# Fitting an antibody to the helices and loop of SdhE

How does one antibody surface satisfy aromatic and aliphatic side chains, positively charged lysines and an aspartate-rich loop all at once? That is the problem posed by this site on the FAD assembly factor SdhE from Methylomicrobium. The binder is an antibody Fv. All structures and binding effects here are computed rather than measured, and may be mistaken.

Target: MASQVLKNLKIYEVYIQYWDPDANDTFLLVGLRGWLHDHADELNVAQAKRLRATDEQVLQLVAQNYEETEDTVDLRLIAEIIKLRR

Starting binder: VH: EVQLVESGGGLVQPGGSLRLSCAASGFTFSDYVMNWVRQAPGKGLEWVSYIINDSSYIYYADSVKGRFTISRDNAKNSLYLQMNSLRAEDTAVYYCARDLFNITRNWSDIGEAYWGQGTLVTVSS VL: DIVMTQSPLSLPVTPGEPASISCRSSQSRGKKKRKILVDWYLQKPGQSPQLLIYLNSFRYSGVPDRFSGSGSGTDFTLKISRVEAEDVGVYYCMQGRGPYTFGQGTRLEIK

The predicted pose of the binder on its target:
Amino acid sequence: MASQVLKNLKIYEVYIQYWDPDANDTFLLVGLRGWLHDHADELNVAQAKRLRATDEQVLQLVAQNYEETEDTVDLRLIAEIIKLRR
Amino acid sequence: EVQLVESGGGLVQPGGSLRLSCAASGFTFSDYVMNWVRQAPGKGLEWVSYIINDSSYIYYADSVKGRFTISRDNAKNSLYLQMNSLRAEDTAVYYCARDLFNITRNWSDIGEAYWGQGTLVTVSS
Amino acid sequence: DIVMTQSPLSLPVTPGEPASISCRSSQSRGKKKRKILVDWYLQKPGQSPQLLIYLNSFRYSGVPDRFSGSGSGTDFTLKISRVEAEDVGVYYCMQGRGPYTFGQGTRLEIK
């Protein structure tokens, strides 16, 4: 009986762990990331740290691939993360 | 509750054209990525194309690129597949399928996968 | 496109026994090895496909816990711990990063 917020955190982590810049499909996670923000109060301290760590992975991977792919990387997920940090 | 109903299949000659439609109901259509998947008689599944909710990203299988065009009309809750330059190899049941991903904040879980009953396209001289 | 290769293509099973279906991906273009995510579908006779497992190992809502998925890299497995008569059909793996690619299918039959 895992909570829905923990399940959705794991989905986010798995998708980013399996990052593939050639697929250019992280825009699929914008809804999920927004949902995790709206339910962040259901995360314990360790889980909230995992969420932030995954966001940092996204930021690092986008920056790295933006330099390599000359603006072909979809930026909608990173834009959502930056928006949600406020 | 969720329904996906394909239509527009039929018999067409090689080189001809056909337009498939999929009517969606029972969910917020504009939240979801939508797919076409086909299955030739007695064969396995072959993904054809998908389109995200605002139509800004569209992907095609190599076998149909340049011949097929996916589109959607969110005001009419409808998905379309325009098929041109049809070949015998395109003969299949064509399914409309909702993707797992709801790409808006109306997320509650990974999306439920729903497939229609399919519409048969036969390309034969 | 990535090619997904399933084995076995035909799988007769005695009811109550376990079953295992393998799926292997080809290498992608370029120099980097791709990490892929696999979904598993079941198409029962006369029905549209239904999702069983997504993102390698997540069981879809309502799917019995006798179904499990595992794997990484290029090798993925669907396991059924105790096959039941209702499990008959064709099982497909699908590479779940666009463009999507299905395996050829594995027909599970009760012997």
């Amino acid at each position: 009986m895992a909570s829905q917020v923990l399940k959705n955190l794991k989905i986010y982590e798995v998708y980013i762990q399996y990052w593939d810049p050639d697929a250019n499909d992280t825009f699929l996670l914008v809804g999920l990331r927004g949902w995790l923000h709206d339910h962040a109060d259901e995360l314990n301290v360790a889980q909230a740290k995992r969420l932030r760590a995954t966001d940092e992975q996204v930021l690092q991977l986008v920056a790295q691939n933006y330099e390599e792919t000359e603006d072909t990387v979809d930026l909608r997920l990173i834009a959502e993360i930056i928006k949600l940090r406020r | 509750e969720v329904q996906l109903v394909e239509s527009g299949g039929g018999l067409v000659q090689p080189g001809g054209s056909l337009r498939l439609s999929c009517a969606a109901s029972g969910f917020t259509f504009s939240d979801y990525v939508m797919n076409w998947v086909r299955q030739a008689p007695g064969k396995g599944l072959e993904w054809v194309s998908y389109i995200i909710n605002d139509s800004s990203y569209i992907y095609y299988a190599d076998s149909v690129k340049g011949r097929f065009t996916i589109s959607r009309d969110n005001a009419k809750n409808s998905l379309y597949l325009q098929m041109n330059s049809l070949r015998a190899e395109d003969t299949a049941v064509y399914y409309c399928a909702r993707d797992l991903f709801n790409i808006t904040r109306n997320w509650s879980d990974i999306g439920e996968a729903y497939w229609g009953q399919g519409t048969l396209v036969t390309v034969s001289s | 496109d990535i090619v997904m290769t399933q084995s076995p293509l035909s799988l007769p099973v005695t009811p109550g026994e376990p079953a295992s279906i393998s799926c292997r991906s080809s290498q992608s273009r370029g120099k980097k090895k791709r990490k892929i995510l696999v979904d598993w579908y079941l198409q029962k006779p006369g029905q549209s496909p239904q999702l069983l497992i997504y993102l390698n190992s997540f069981r879809y809502s309502g799917v019995p816990d006798r179904f499990s998925g595992s794997g990484s890299g290029t090798d993925f497995t669907l396991k059924i711990s105790r096959v039941e008569a209702e499990d008959v059909g064709v099982y497909y793996c699908m590479q779940g990063r666009g463009p999507y690619t299905f395996g050829q299918g594995t027909r599970l039959e009760i012997k």

Numbering runs sequentially along each chain, not by an antibody scheme. Binder residues are identified by chain, and their contact partners always belong to the target. Each mutant is compared with the parent, the best design so far.

## Mutant 1

Q: Heavy-chain Tyr57 packs against target Phe27. Light-chain Arg34 salt-bridges Asp20, Leu55 contacts Ile11 and Tyr15, and Gly98 grazes Ala23 and Asp25. How do heavy-chain Tyr57Met and light-chain Arg34Gly, Leu55Gln and Gly98Ser alter the interaction?

A: The predicted interaction is greatly diminished, and no reliable pose emerges. Losing a ring, a charge and a nonpolar contact together may be too much.

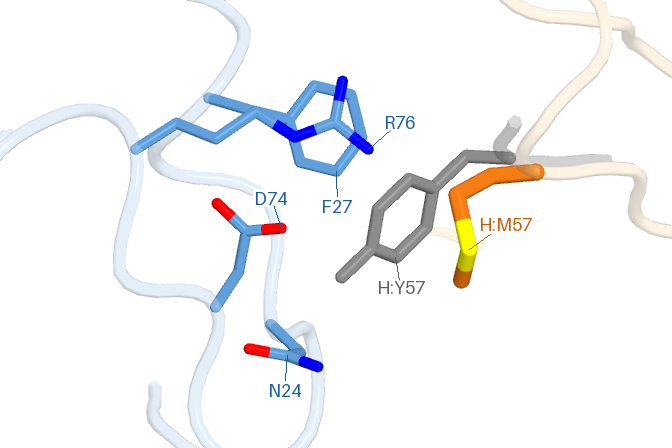
Heavy-chain Tyr57Met on the parent's pose near target Asn24, Phe27, Asp74 and Arg76, with the old side chain gray, the new orange and the target blue. These views use one predicted model apiece and draw its polar contacts as dashes; a bond that most other predictions lack is treated as absent in the text.

## Mutant 2

Q: Heavy-chain Trp107 lies against target Asn8, Gly31, Leu32 and Trp35. Light-chain Arg34 pairs with Asp20, and Tyr54 contacts Lys7 and Ile11. Would heavy-chain Trp107Val with light-chain Arg34Thr and Tyr54Gln make binding worse or better?

A: Far worse, by prediction, with no dependable placement. Valine probably cannot fill the indole's space, though the other swaps may contribute.

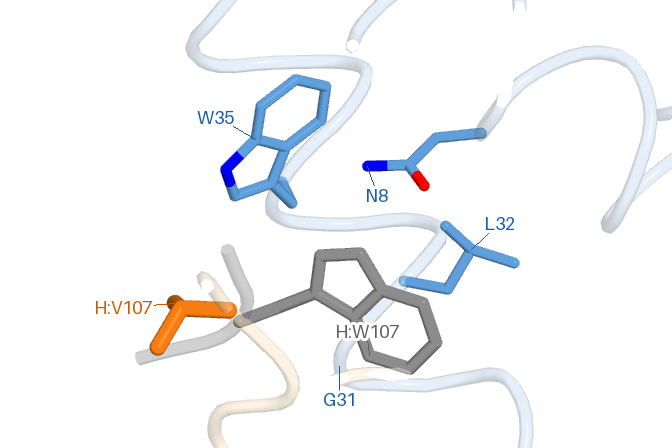
Heavy-chain Trp107Val on the parent's pose, with target Asn8, Gly31, Leu32 and Trp35.

## Mutant 3

Q: Heavy-chain Tyr57 touches target Phe27, and Phe101 touches Tyr15, Leu28 and Leu29. Light-chain Leu37 meets Tyr15 and Tyr18. Is the mutant with heavy-chain Tyr57His and Phe101Gln and light-chain Leu37Tyr a stronger binder?

A: No, it is predicted to be much weaker, and its pose is uncertain. Extra polarity on hydrophobic surfaces or crowding by the new tyrosine could be responsible.

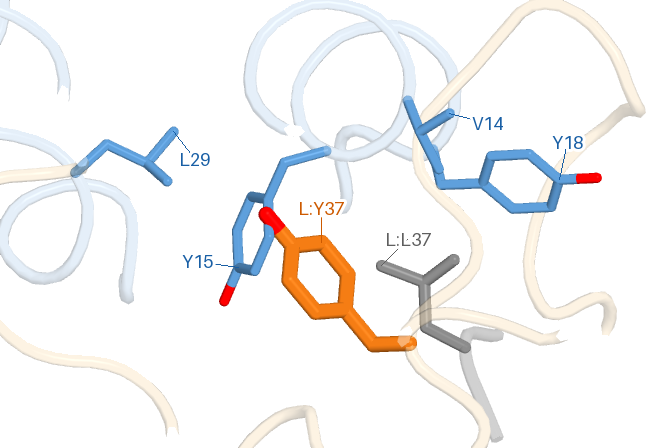
Light-chain Leu37Tyr on the parent's pose, with target Val14, Tyr15, Tyr18 and Leu29.

## Mutant 4

Q: Heavy-chain Ile52 and Tyr57 rest on target Phe27, and Phe101 on Tyr15, Leu28 and Leu29. Do Ile52Leu, Tyr57Phe and Phe101Asp reduce affinity?

A: Yes, predicted affinity decreases. Leu52 keeps Phe27, Phe57 shifts to Asn24, and Asp101 only brushes Tyr15 and Leu28. A carboxylate is probably a poor substitute for a ring on this nonpolar patch.

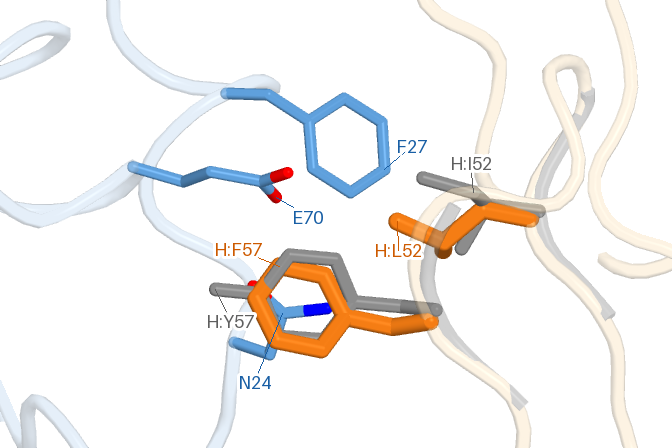
Heavy-chain Tyr57Phe and Ile52Leu, with the parent laid onto the mutant's pose near target Asn24, Phe27 and Glu70.

## Mutant 5

Q: Heavy-chain Tyr57 contacts target Phe27. Light-chain Arg29 has no steady partner, and Asn56 grazes Tyr18. How do heavy-chain Tyr57Met and light-chain Arg29Met and Asn56Ile alter the interaction?

A: It is greatly diminished in the model, with no trustworthy pose. Suspicion falls on Tyr57Met, since the other positions contribute little contact, although altered loop shapes could also explain it.

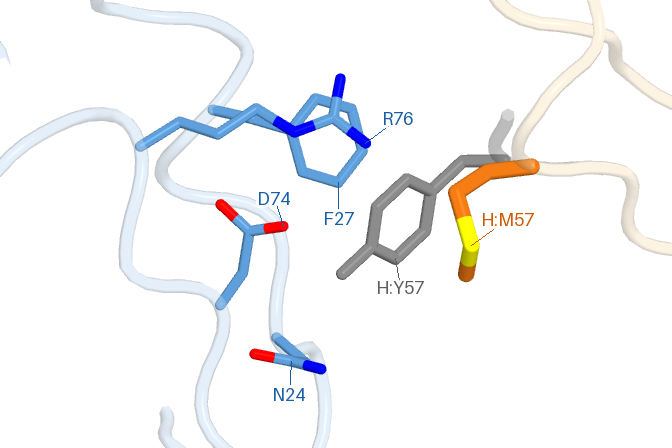
Heavy-chain Tyr57Met on the parent's pose, with target Asn24, Phe27, Asp74 and Arg76.

## Mutant 6

Q: Heavy-chain Arg105 salt-bridges target Asp38 and Glu80. Light-chain Phe58 covers Lys10, Ile11 and Val14. Would heavy-chain Arg105His with light-chain Phe58Glu make binding worse or better?

A: Much worse, the prediction says, and no convincing complex forms. Histidine lacks arginine's reach and dependable charge, while glutamate may be costly beside nonpolar side chains.

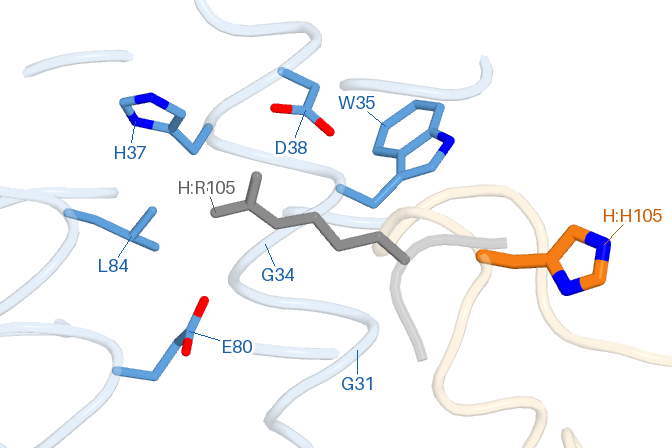
Heavy-chain Arg105His on the parent's pose, with target Gly31, Gly34, Trp35, His37, Asp38, Glu80 and Leu84.

## Mutant 7

Q: Heavy-chain Ile52 touches target Phe27, and Asp109 hydrogen-bonds to Gln4 and salt-bridges Lys7. Light-chain Ile36 grazes Tyr18. Do heavy-chain Ile52Ser and Asp109Pro with light-chain Ile36Val give a stronger binder?

A: No, a weaker one is predicted. Ser52 and Val36 only skim their partners. Pro109 packs against Gln4 and Asn8 but cannot pair with Lys7, a plausible cause.

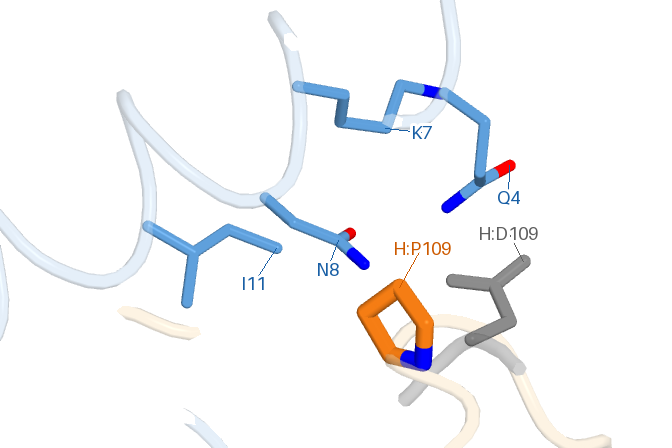
Heavy-chain Asp109Pro with target Gln4, Lys7, Asn8 and Ile11.

## Mutant 8

Q: Heavy-chain Asn102 grazes target Gly31, and Trp107 spans Asn8, Gly31, Leu32 and Trp35. Light-chain Arg97 salt-bridges Asp25 and hydrogen-bonds to Tyr18's backbone. Do heavy-chain Asn102Asp and Trp107Thr with light-chain Arg97Tyr reduce affinity?

A: Yes, predicted affinity falls sharply, and the pose becomes unreliable. Again a small residue replaces the indole, though the missing arginine charge may matter too.

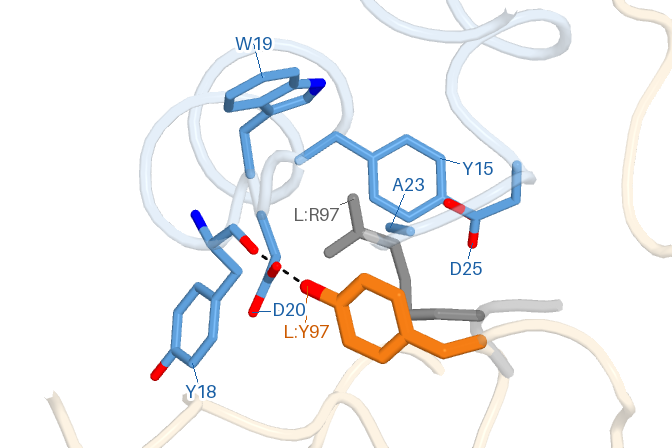
Light-chain Arg97Tyr with target Tyr15, Tyr18, Trp19, Asp20, Ala23 and Asp25.

## Mutant 9

Q: Heavy-chain Arg105 pairs with target Asp38 and Glu80. Light-chain Lys35 rests on Tyr18, and Gly98 grazes Ala23 and Asp25. How do heavy-chain Arg105Tyr and light-chain Lys35Arg and Gly98Phe alter the interaction?

A: The modelled interaction is diminished. Tyr105 packs against Gly31 without either salt bridge, Arg35 adds a hydrogen bond to Gln17's backbone, and Phe98 makes only glancing contact. The lost charge pairs probably outweigh the gains.

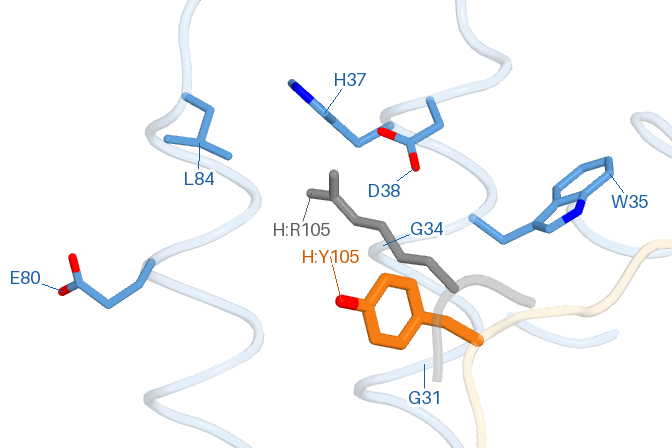
Heavy-chain Arg105Tyr with target Gly31, Gly34, Trp35, His37, Asp38, Glu80 and Leu84.

## Mutant 10

Q: Heavy-chain Tyr59 hydrogen-bonds to target Ala23's backbone. Light-chain Ile36 grazes Tyr18, Leu37 contacts Tyr15 and Tyr18, and Phe58 covers Lys10, Ile11 and Val14. Would heavy-chain Tyr59Asp with light-chain Ile36Val, Leu37Met and Phe58Leu make binding worse or better?

A: Neither, by prediction, so the starting design remains the parent. Met37 keeps both tyrosines, while Asp59 disengages and Leu58 only brushes Ile11. New contacts elsewhere, including light-chain Leu55 against Val14, may compensate.

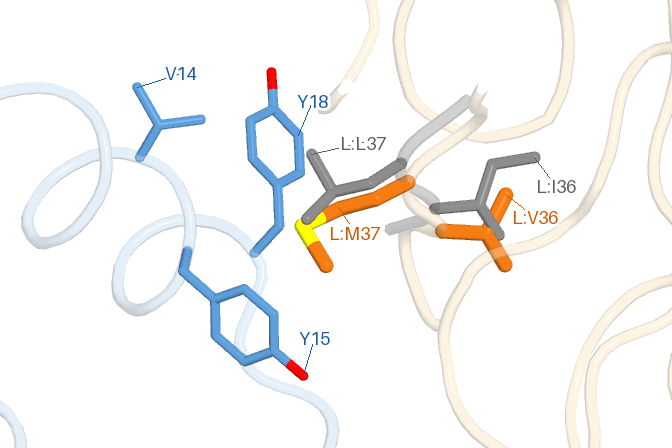
Light-chain Leu37Met and Ile36Val with target Val14, Tyr15 and Tyr18.

## Mutant 11

Q: Heavy-chain Asn102 grazes target Gly31, and the backbone of Ser108 hydrogen-bonds to Gln4. Is the Asn102Pro, Ser108Asp mutant a stronger binder?

A: Yes, it is predicted to be stronger and becomes the parent. Asp108 hydrogen-bonds to Trp35, and heavy-chain Trp107 gains Ile11. Pro102 scarcely touches Leu28, but may stiffen CDR-H3 in a useful shape.

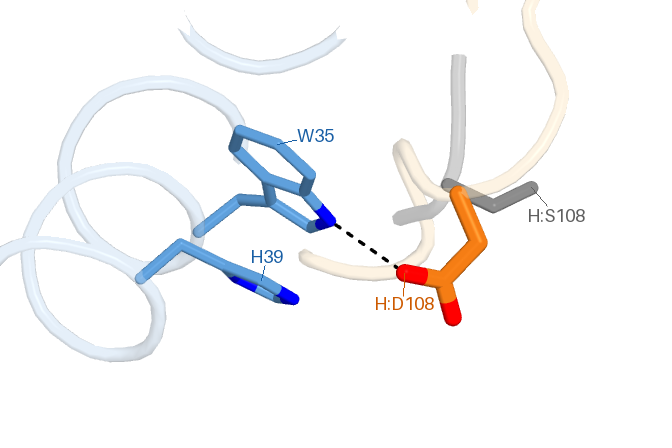
Heavy-chain Ser108Asp with target Trp35 and His39.

## Mutant 12

Q: Heavy-chain Ile103 contacts target Phe27 and Leu28, Asp108 bonds to Trp35, and Ile110 skims Gln4, Lys7, Asn8 and Ile11. Do Ile103Val, Asp108Ser and Ile110Asp reduce affinity?

A: No, predicted affinity seems steady, and the parent stays. Val103 keeps both partners, Asp110 has none, and Ser108 loses the Trp35 bond. That bond therefore looks dispensable, hinting that Pro102 underlies the previous gain.

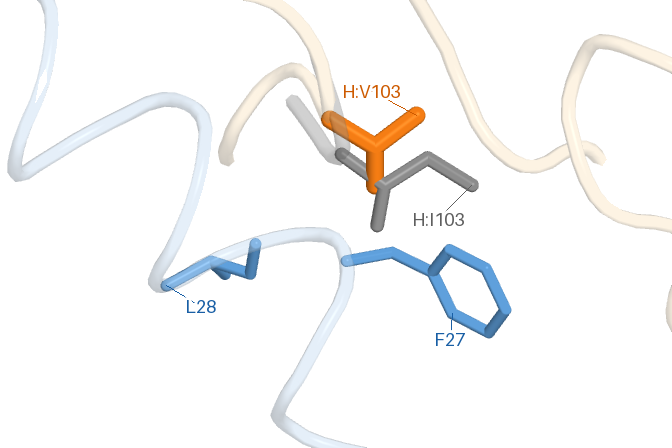
Heavy-chain Ile103Val with target Phe27 and Leu28.

## Mutant 13

Q: Heavy-chain Ile103 touches target Phe27 and Leu28, while light-chain Gly96 has no steady contact. How do heavy-chain Ile103Thr and light-chain Gly96Thr alter the interaction?

A: They leave the predicted interaction essentially unaltered, and neither is kept. Thr103 retains Phe27 but not Leu28, and Thr96 stays unengaged. Partial coverage of this patch apparently suffices.

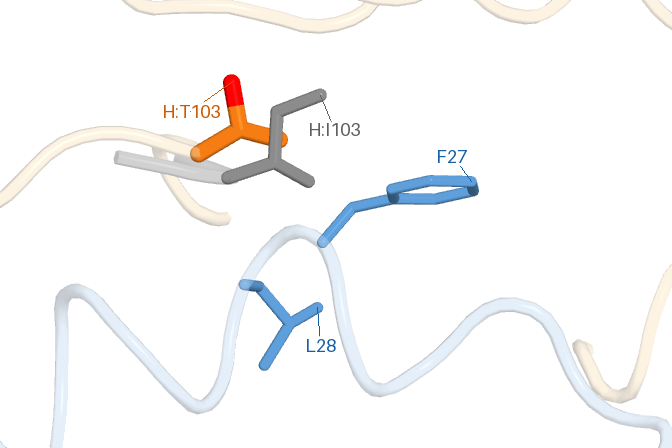
Heavy-chain Ile103Thr with target Phe27 and Leu28.

## Mutant 14

Q: Heavy-chain Gly111 and light-chain Tyr60 lack steady contacts, and light-chain Arg34 salt-bridges target Asp20. Would heavy-chain Gly111Asp with light-chain Arg34Lys and Tyr60Gln make binding worse or better?

A: Better, by prediction, and all three carry forward. Asp111 salt-bridges Lys7, Lys34 only grazes Asp20, and Gln60 has no partner. The new charge pair is the likeliest benefit, though it is not tested alone.

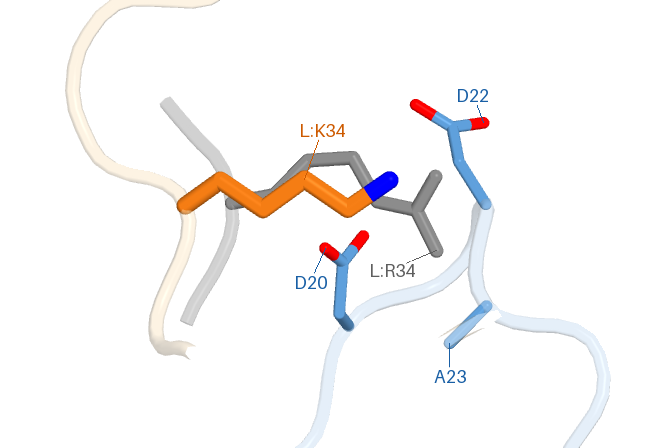
Light-chain Arg34Lys with target Asp20, Asp22 and Ala23.

## Mutant 15

Q: Heavy-chain Ile52 contacts target Phe27, Ile103 contacts Phe27 and Leu28, and Asp108 bonds to Trp35. Is the Ile52Ser, Ile103Val, Asp108Ser mutant a stronger binder?

A: No, it is expected to bind about as well, so the parent stands. Ser108 preserves the Trp35 bond, while Ser52 disengages and Val103 loosens. Tolerance of Ile52Ser here points toward Asp109Pro as the liability in mutant 7.

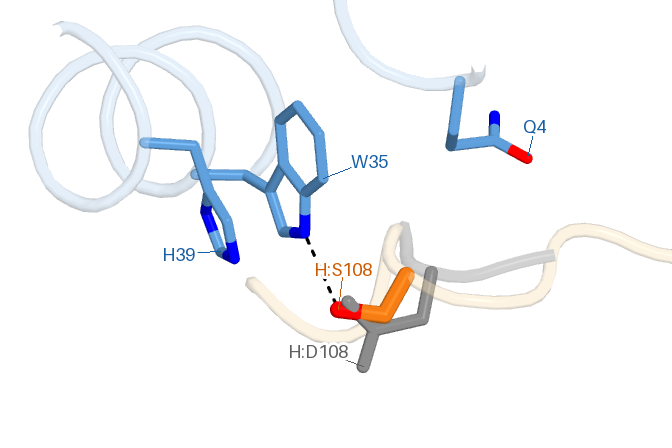
Heavy-chain Asp108Ser with target Gln4, Trp35 and His39.

## Mutant 16

Q: Heavy-chain Asp54 has no steady contact, and Ile103 touches target Phe27 and Leu28. Light-chain Ile36 grazes Tyr18, and Phe58 now covers Lys10 and Val14. Do heavy-chain Asp54Pro and Ile103Leu with light-chain Ile36Val and Phe58Met reduce affinity?

A: No, predicted affinity increases, and all four are kept. Met58 lies along Lys7, Lys10 and Ile11, Leu103 retains Phe27, and heavy-chain Tyr57 gains a hydrogen bond to Glu70. Flexible methionine may fit the helix better, or Pro54, itself unengaged like Val36, may reposition CDR-H2.

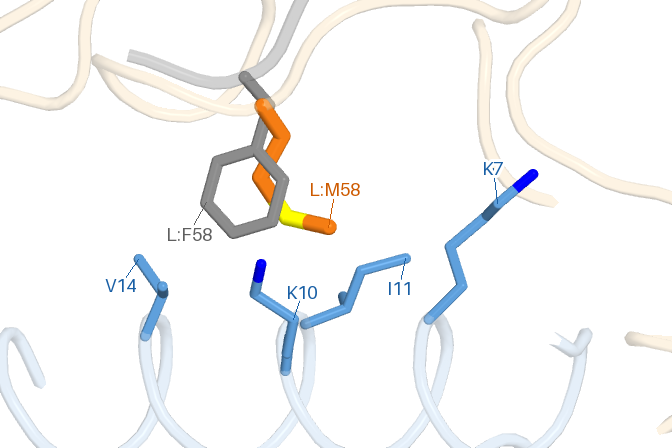
Light-chain Phe58Met with target Lys7, Lys10, Ile11 and Val14.

## What the target asks for

Mutant 16 is the best design, combining the swaps of mutants 11, 14 and 16. Its modelled interface is confident, and it is predicted to bind far better than the start.

Final binder: VH: EVQLVESGGGLVQPGGSLRLSCAASGFTFSDYVMNWVRQAPGKGLEWVSYIINPSSYIYYADSVKGRFTISRDNAKNSLYLQMNSLRAEDTAVYYCARDLFPLTRNWDDIDEAYWGQGTLVTVSS VL: DIVMTQSPLSLPVTPGEPASISCRSSQSRGKKKKKVLVDWYLQKPGQSPQLLIYLNSMRQSGVPDRFSGSGSGTDFTLKISRVEAEDVGVYYCMQGRGPYTFGQGTRLEIK

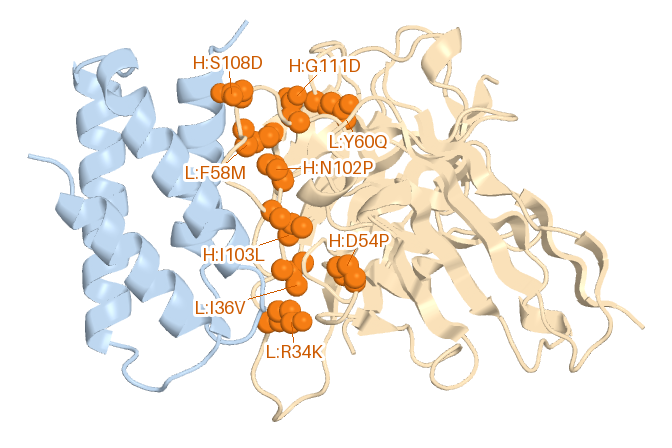
The whole final complex, target pale blue and binder pale orange, with side chains that differ from the start as orange spheres.

The predictions favor aromatic heavy-chain residues: Trp107 against target Asn8, Ile11, Leu32 and Trp35, Phe101 against Ile11, Tyr15 and Leu28, and Tyr57 beside Glu70. They favor flexible nonpolar side chains at light-chain 37, 55 and 58, covering the helix from Lys7 to Tyr18.

Complementary charges complete the modelled interface: heavy-chain Arg105 with Asp38, heavy-chain Asp111 with Lys7, and light-chain Arg97 with Asp25. Heavy-chain Pro102 may help through loop shape, while heavy-chain 52, 103 and 108 tolerate some variation.

Because swaps always come in groups, individual blame remains an inference. Still, the predictions argue against shrinking heavy-chain Trp107, replacing heavy-chain Tyr57, neutralizing either of those arginines, or putting carboxylates at heavy-chain 101 or light-chain 58.